Client: My target is the SEA domain of human transmembrane protease serine 11F: KSFYYLASFKVTNIKYKENYGIRSSREFIERSHQIERMMSRIFRHSSVGGRFIKSHVIKLSPDEQGVDILIVLIFRYPSTDSAEQIKKKIEKALYQSLKTKQLSLTINKPSFRLTPIDS

My starting antibody Fv is: VH: EVQLVESGGGLVQPGGSLRLSCAASGFTYGPKRDNWVRQAPGKGLEWVSWITSSGSNKYYADSVKGRFTISRDNAKNSLSLQMNSLRDEDTAVYYCAREYSGPDQFYKIVWGQGTTVTVSS VL: DIQMTQSPSSVSASVGDRVTITCRASQGISYLLAWYQQKPGKAPKFLIYAPFLLQSGVPSRFSGSGSGTDFTLTISSLQPEDFATYYCLQLFNYPETFGGGTKVEIK

Backbone model:
Amino acid sequence: KSFYYLASFKVTNIKYKENYGIRSSREFIERSHQIERMMSRIFRHSSVGGRFIKSHVIKLSPDEQGVDILIVLIFRYPSTDSAEQIKKKIEKALYQSLKTKQLSLTINKPSFRLTPIDS
Amino acid sequence: EVQLVESGGGLVQPGGSLRLSCAASGFTYGPKRDNWVRQAPGKGLEWVSWITSSGSNKYYADSVKGRFTISRDNAKNSLSLQMNSLRDEDTAVYYCAREYSGPDQFYKIVWGQGTTVTVSS
Amino acid sequence: DIQMTQSPSSVSASVGDRVTITCRASQGISYLLAWYQQKPGKAPKFLIYAPFLLQSGVPSRFSGSGSGTDFTLTISSLQPEDFATYYCLQLFNYPETFGGGTKVEIK
């Protein structure tokens, strides 16, 4: 079963550009792909790596110290598993990856939010 | 707990000017942007303008672009909307609203009580 | 601009009834929809973000669902204090735009 999560976080080493509000713009597309590749790097070689399917950037918003990212994360787990227990595994894997991996974008850890969505 | 109070509304003739103010009090964690949203009598809500907490990015609806100017004074924790060349269709209740993130929420917004602008001959 | 179409424009219901309000976006907006409640002479009250996330202090009888273009607000058991106009709001593109509103009247 695919489990969908809404996540948000700040990236502090980039500045907001007006064209991030235009989804067809080159700036939005390129930044979104960069962020999606970063999510793959964070999760694919982590404790949840065999479970990560993909991510999809929904919105890039202005923030005082950079750019706010709103993104959907998608994981595969047995349908009997608890979305809240899976959430805890995702958070642990993120925290560990941020400690151990070199990333070109700087995530503000205290800003990270994760919640299960849909069904 | 952040609270917002608008002021500066009133009666003005077409072509006139008004300056709206929004005083914020209380602590805001994770500030994002401040907004002006208006509601014409018997109508729905319309997003008029916003400004980021740093002041570096601004937005204006097409209906007000070139006539309205949004600004912040971070030392006074206040938001302003300078409204020039007012038209009958600018008649509305104007709300200020502050967007921010909480420690356990993706998105929070608080609203003031509104100030009424009436543009008539 | 993204147009938001709400239906019905009004509904008359009794205390205890289940009330369902729909909102349709003119293009896909992913999960970026909010629901607001507004009573006469008052500022809008924020109810739900990303159609699922109830704001603090909002009663559990309120719930939301949907993604993409079609969204629903449900009041599972209508209470007298729920008499109000309800608006959806898309947060996907600037300018953010509201639906036309749904007035909920208590019989």
């Amino acid at each position: 079963k695919s489990f969908y999560y809404l996540a948000s976080f700040k990236v502090t080493n980039i500045k907001y550009k007006e064209n991030y509000g235009i989804r067809s713009s080159r700036e939005f597309i390129e930044r979104s792909h960069q962020i999606e590749r970063m999510m793959s790097r964070i999760f694919r070689h982590s404790s949840v790596g065999g479970r990560f399917i993909k991510s999809h950037v929904i919105k890039l918003s202005p923030d005082e110290q950079g750019v706010d990212i709103l993104i959907v994360l998608i994981f595969r787990y047995p349908s009997t598993d608890s979305a809240e227990q899976i959430k805890k595994k995702i958070e642990k894997a993120l925290y560990q990856s941020l400690k151990t991996k070199q990333l070109s974008l700087t995530i503000n850890k205290p800003s990270f939010r994760l919640t299960p969505i849909d069904s | 707990e952040v609270q917002l109070v608008e002021s500066g509304g009133g009666l003005v003739q077409p072509g006139g000017s008004l300056r709206l103010s929004c005083a914020a009090s209380g602590f805001t964690y994770g500030p994002k942007r401040d907004n002006w949203v208006r509601q014409a009598p018997g109508k729905g809500l319309e997003w008029v303008s916003w400004i980021t907490s740093s002041g570096s990015n601004k937005y204006y609806a097409d209906s007000v672009k070139g006539r309205f100017t949004i600004s912040r004074d971070n030392a006074k924790n206040s938001l302003s909307l300078q409204m020039n060349s007012l038209r009958d269709e600018d008649t509305a209740v104007y709300y200020c609203a502050r967007e921010y993130s909480g420690p356990d929420q993706f998105y929070k917004i608080v609203w003031g009580q509104g100030t009424t602008v009436t543009v008539s001959s | 601009d993204i147009q938001m179409t709400q239906s019905p424009s009004s509904v008359s219901a009794s205390v205890g009834d289940r009330v369902t309000i729909t909102c349709r976006a003119s293009q896909g907006i992913s999960y970026l929809l909010a629901w607001y409640q507004q009573k006469p002479g008052k500022a809008p009250k924020f109810l739900i973000y990303a159609p699922f996330l109830l704001q603090s202090g909002v009663p559990s009888r309120f719930s939301g669902s949907g993604s993409g273009t079609d969204f629903t607000l449900t009041i599972s058991s209508l209470q007298p204090e729920d008499f109000a106009t309800y608006y959806c709001l898309q947060l996907f593109n600037y300018p953010e735009t509201f639906g036309g509103g749904t007035k909920v009247e208590i019989k």

How does it sit?

Consultant: Every verdict on binding comes from a predicted interface, so structures and outcomes alike are computed, not measured. Numbering is sequential along each chain, and residues without VH or VL are the target's.

VH F106 lies across the target's strands, touching L6, A7, S8, L70 and R113 through T115. VL Y31 and VL F52 cover I117, while VL L32 meets I58, K59 and L70. VH K32 forms a salt bridge with D68, and VL F92 rests against loop residue R23.

Client: With that as the template, how well does it bind after VL P51→A/F92→Y/E96→Y?

Consultant: Probably about as well as before, so the template stays. VL A51 makes no steady contact, and VL Y92 holds R23 as phenylalanine does. VL Y96 adds a hydrogen bond to K59, but VH S53 loses one to E64.

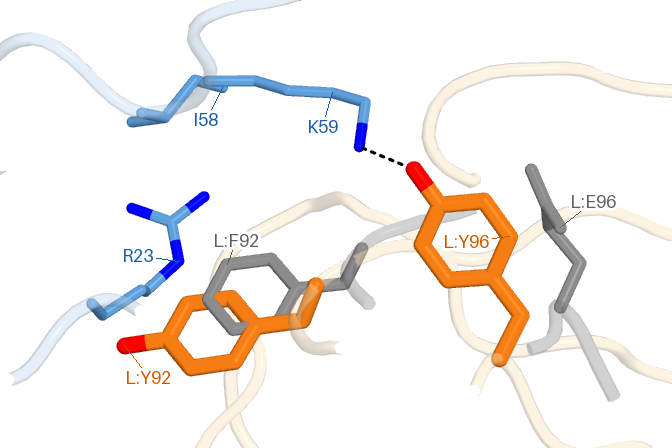
VL F92→Y/E96→Y near target R23, I58 and K59, with old side chains gray, new ones orange and target residues blue. These views use one predicted model apiece and draw its polar contacts as dashes; the text follows the consensus of the predictions, so the two can differ.

Client: Could VH T52→E with VL F52→K/F92→D boost affinity?

Consultant: No, the prediction is reduced binding. VH E52 still touches P62, and VL K52 and VL D92 gain salt bridges to D118 and R23 respectively. However, both aromatic contacts with I117 disappear. Charge pairs may be poor compensation for that hydrophobic cover.

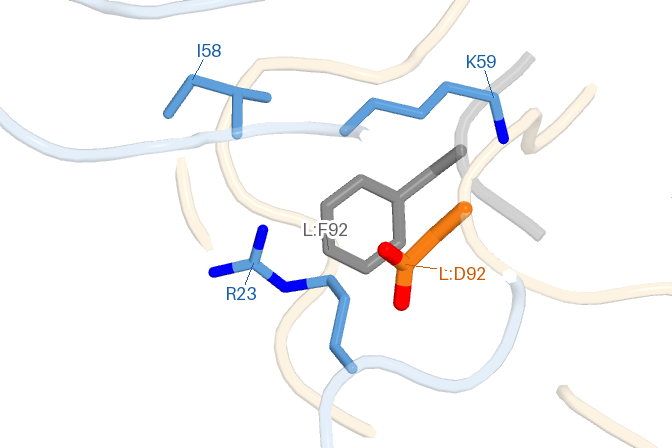
VL F92→D near target R23, I58 and K59.

Client: Would VH N57→V/F106→Y with VL Y31→K/L91→Q strengthen the grip?

Consultant: No, the predicted grip is far weaker, and the antibody cannot be placed reliably. A hydroxyl may not fit the snug site of VH F106, or lysine may suit V72 and I117 less than VL Y31 does. Neither explanation is isolated here.

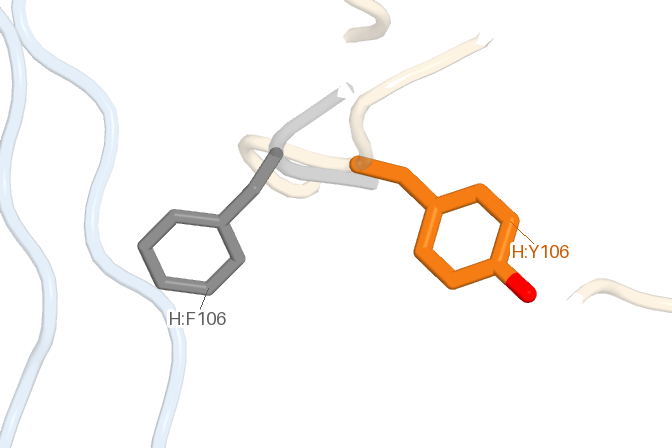
VH F106→Y, with the old binder laid onto the new pose and no target residue close enough to draw.

Client: Does VH S101→R improve recognition?

Consultant: Yes, predicted recognition improves, and this becomes the template. Serine at this CDR-H3 position has no steady partner. Arginine forms salt bridges with D63 and D68 and lies against S111 and R113. Its length and positive charge plausibly let it reach an underused acidic patch.

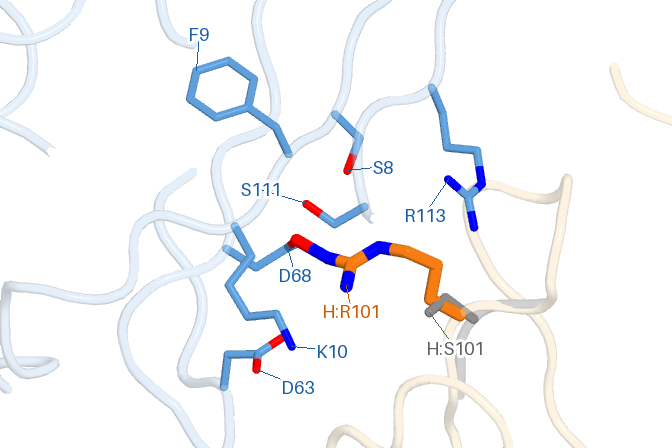
VH S101→R near target D63, D68, S111 and R113.

Client: How does it bind after VH T52→M/S54→N/P103→Q with VL L91→Y?

Consultant: Far less well, by prediction. VH M52 extends from P62 to D63, VH N54 reaches E64, and the other replacements keep their backbone bonds. Hydrogen bonds from VH Q105 to R113 and VL N93 to R23 are lost, but the contacts hardly explain so large a drop.

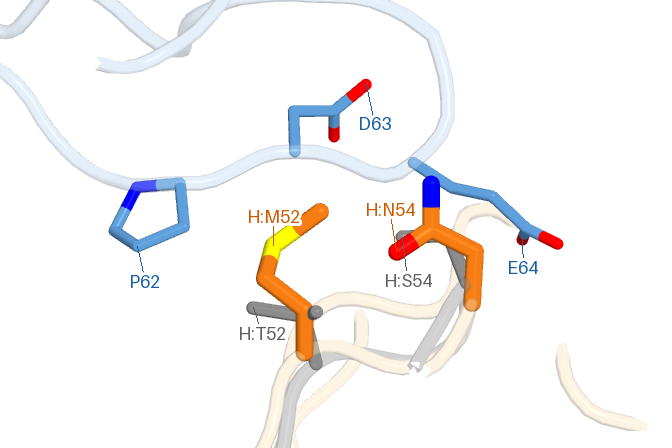
VH T52→M/S54→N near target P62, D63 and E64.

Client: Could VH G30→S/N57→V with VL F92→Y boost binding?

Consultant: Yes, a boost is predicted, and all three join the template. VH S30 hydrogen-bonds to K10 and D63, where glycine has no steady contact. VH V57 settles against Y16 and E18, whereas asparagine only grazes Y16 and P62. VL Y92 adds a hydrogen bond to R23. Nearby, VH P31 engages E64 and VH K32 bonds to S61. The credit belongs to the set.

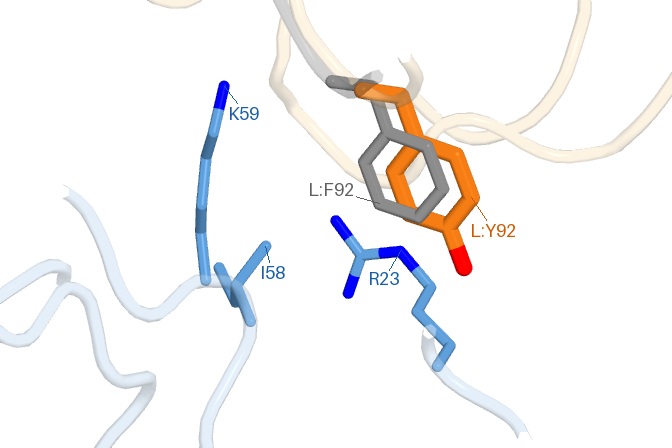
VL F92→Y near target R23, I58 and K59.

Client: Would VH P31→I/K58→T with VL L33→V tighten the grip?

Consultant: No, modelled binding stays roughly where it is, and so does the template. VH I31 keeps proline's backbone pairing with E64, which presumably needs no particular side chain. The other two positions make no steady contact either way.

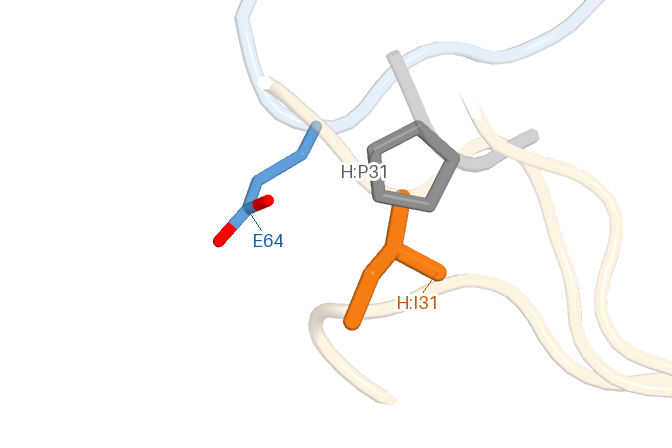
VH P31→I near target E64.

Client: Does VL F52→Y confer better recognition?

Consultant: No, predicted recognition worsens. The ring leaves I117 for D118, where it gains a hydrogen bond. Across the interface, VH P31 releases E64 and VH K32 releases S61. As with lysine earlier, a polar group seems to draw this position away from a more useful hydrophobic contact.

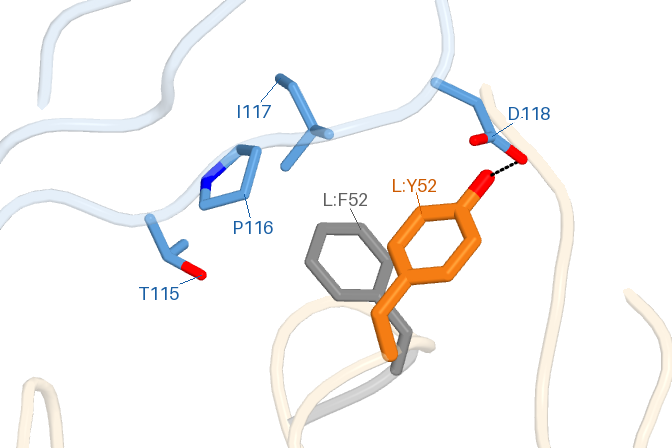
VL F52→Y near target T115, P116, I117 and D118.

Client: How well does it bind after VH R101→S with VL S30→V/Y92→V?

Consultant: Less well, the prediction says. In the template, VH R101 pairs with D68 and hydrogen-bonds to S8 and the S111 backbone, whereas serine merely brushes R113. Both valines touch I58, but VL V92 gives up the hydrogen bonds to R23. The added packing apparently cannot cover these losses.

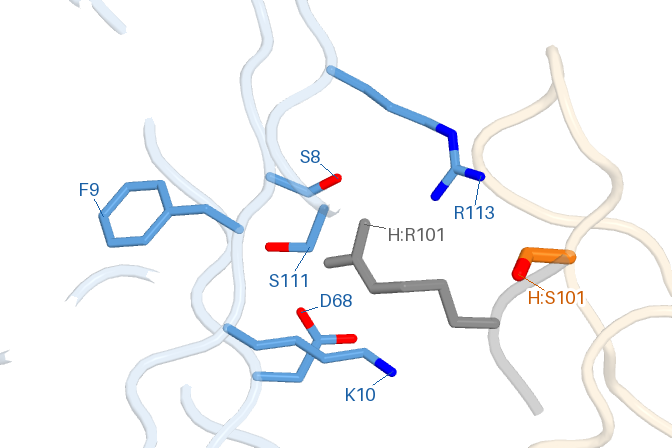
VH R101→S near target S8, K10, D68 and S111.

Client: Could VH V57→N/R101→S with VL Y92→F raise affinity?

Consultant: No, predicted binding falls sharply. This round removes the arginine's network, the valine's contact with Y16 and E18, and the tyrosine's extra bond to R23. Of the adopted replacements only VH S30 remains, and it seems unable to sustain the gains alone.

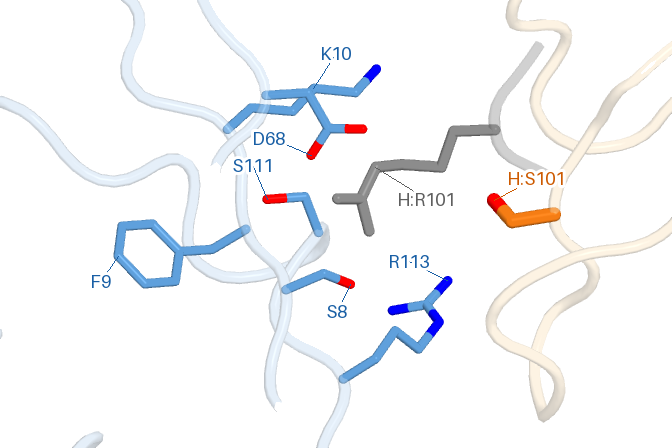
VH R101→S near target S8, D68, S111 and R113.

Client: Would VH S56→D/D104→Y/Q105→E with VL Y94→D strengthen the hold?

Consultant: Yes, the modelled hold is slightly stronger, making this the template. VH Y104 gains a backbone hydrogen bond to R113. VL D94 trades tyrosine's bond to Y16 for backbone pairing with G21, while neighbouring VL N93 engages R23 and VL E96 forms a salt bridge with K59. VH D56 and VH E105 only skim the surface. Better seating of the loops may explain the small gain.

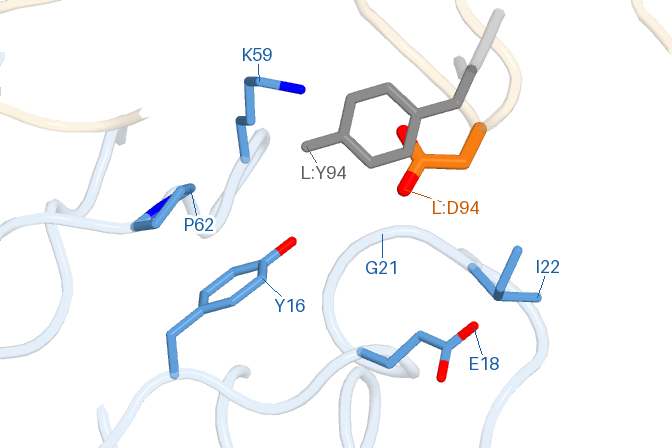
VL Y94→D near target Y16, G21 and K59.

Client: Does VH P31→A/Y104→S with VL D94→Y/E96→Y improve recognition?

Consultant: No, predicted recognition is essentially unaffected, and the template stands. VH A31 keeps the backbone pairing with E64. VH S104 and VL Y94 lose the backbone bonds to R113 and G21, and VL Y96 swaps the K59 salt bridge for a hydrogen bond. Restored contacts, including VL L32 against L70, may compensate.

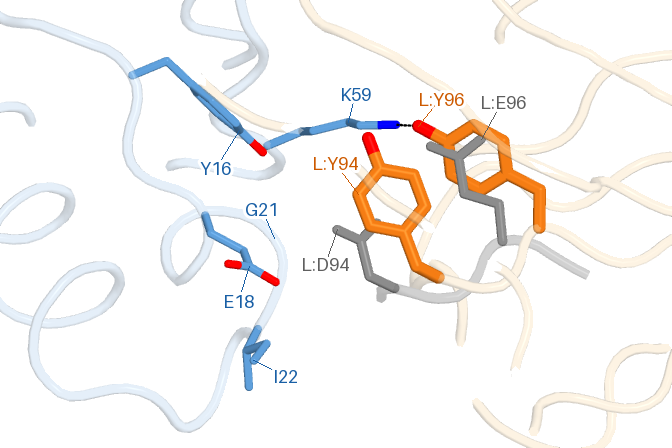
VL D94→Y/E96→Y near target Y16, G21 and K59.

Client: How does it fare after VH K58→T with VL S30→D/L91→D/E96→Y?

Consultant: Expect about the same binding, so none is kept. VL D30 gains a salt bridge to R23, and VL D91 gains one to K59. However, VL Y96 gives up glutamate's bridge to K59, and VH Y104 loses its bond to R113. VH T58 stays peripheral. It looks like an even trade.

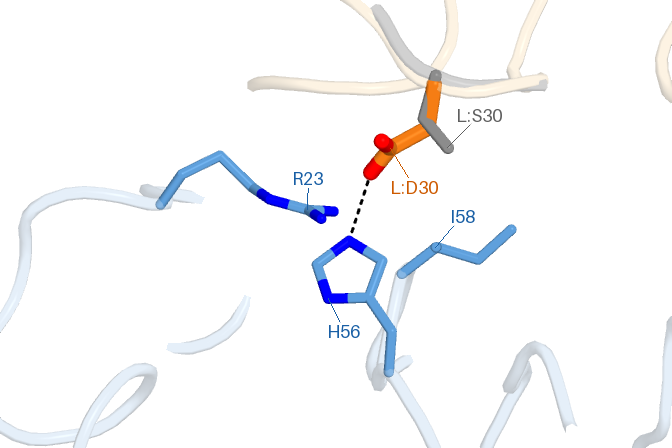
VL S30→D near target R23, H56 and I58.

Client: Could VH V57→N with VL D94→Y/E96→Y boost affinity?

Consultant: No, binding is predicted to drop. VH N57 scarcely reaches Y16 and E18, and the tyrosines again forfeit the G21 backbone pairing and K59 salt bridge. That VL pair is tolerated in an earlier round, which points toward losing valine as the cause, although the accompanying replacements differ.

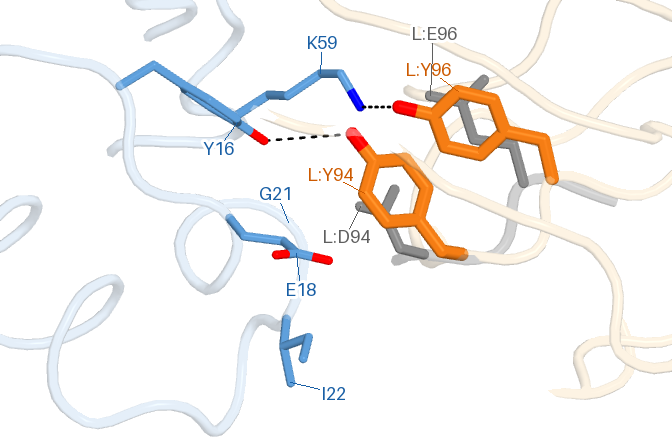
VL D94→Y/E96→Y near target Y16, E18, G21 and K59.

Client: Which design comes out best overall?

Consultant: The one carrying VH G30→S/S56→D/N57→V/S101→R/D104→Y/Q105→E and VL F92→Y/Y94→D, predicted to bind far better than the start: VH: EVQLVESGGGLVQPGGSLRLSCAASGFTYSPKRDNWVRQAPGKGLEWVSWITSSGDVKYYADSVKGRFTISRDNAKNSLSLQMNSLRDEDTAVYYCAREYRGPYEFYKIVWGQGTTVTVSS VL: DIQMTQSPSSVSASVGDRVTITCRASQGISYLLAWYQQKPGKAPKFLIYAPFLLQSGVPSRFSGSGSGTDFTLTISSLQPEDFATYYCLQLYNDPETFGGGTKVEIK

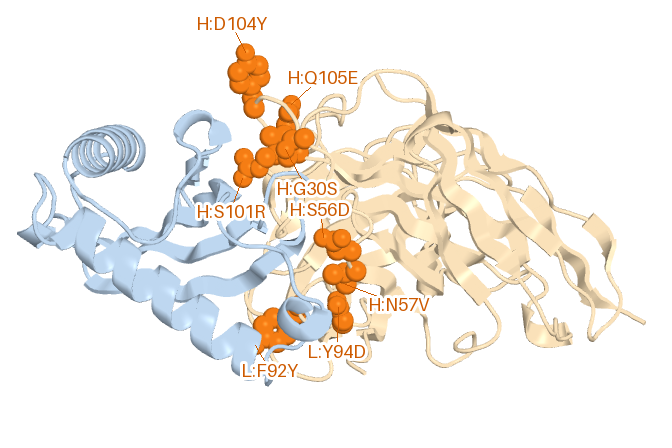
The final complex, with the target pale blue, the binder pale orange and side chains that differ from the start as orange spheres.

Client: What does this target want from a binder?

Consultant: The predictions most clearly favor arginine at VH 101, reaching D68, S8 and S111, and phenylalanine at VL 52, covering I117. Single replacements support both. From grouped replacements, they also favor keeping aromatic VH F106 and VL Y31 on the strands, with a small hydroxyl side chain at VH 30, a compact hydrophobic one at VH 57 and tyrosine at VL 92 against R23. VH 31 tolerates other nonpolar side chains, apparently because it bonds through its backbone.

They argue against shortening VH R101, trading the I117 contact for polar bonds to D118, or assuming that another salt bridge will always help.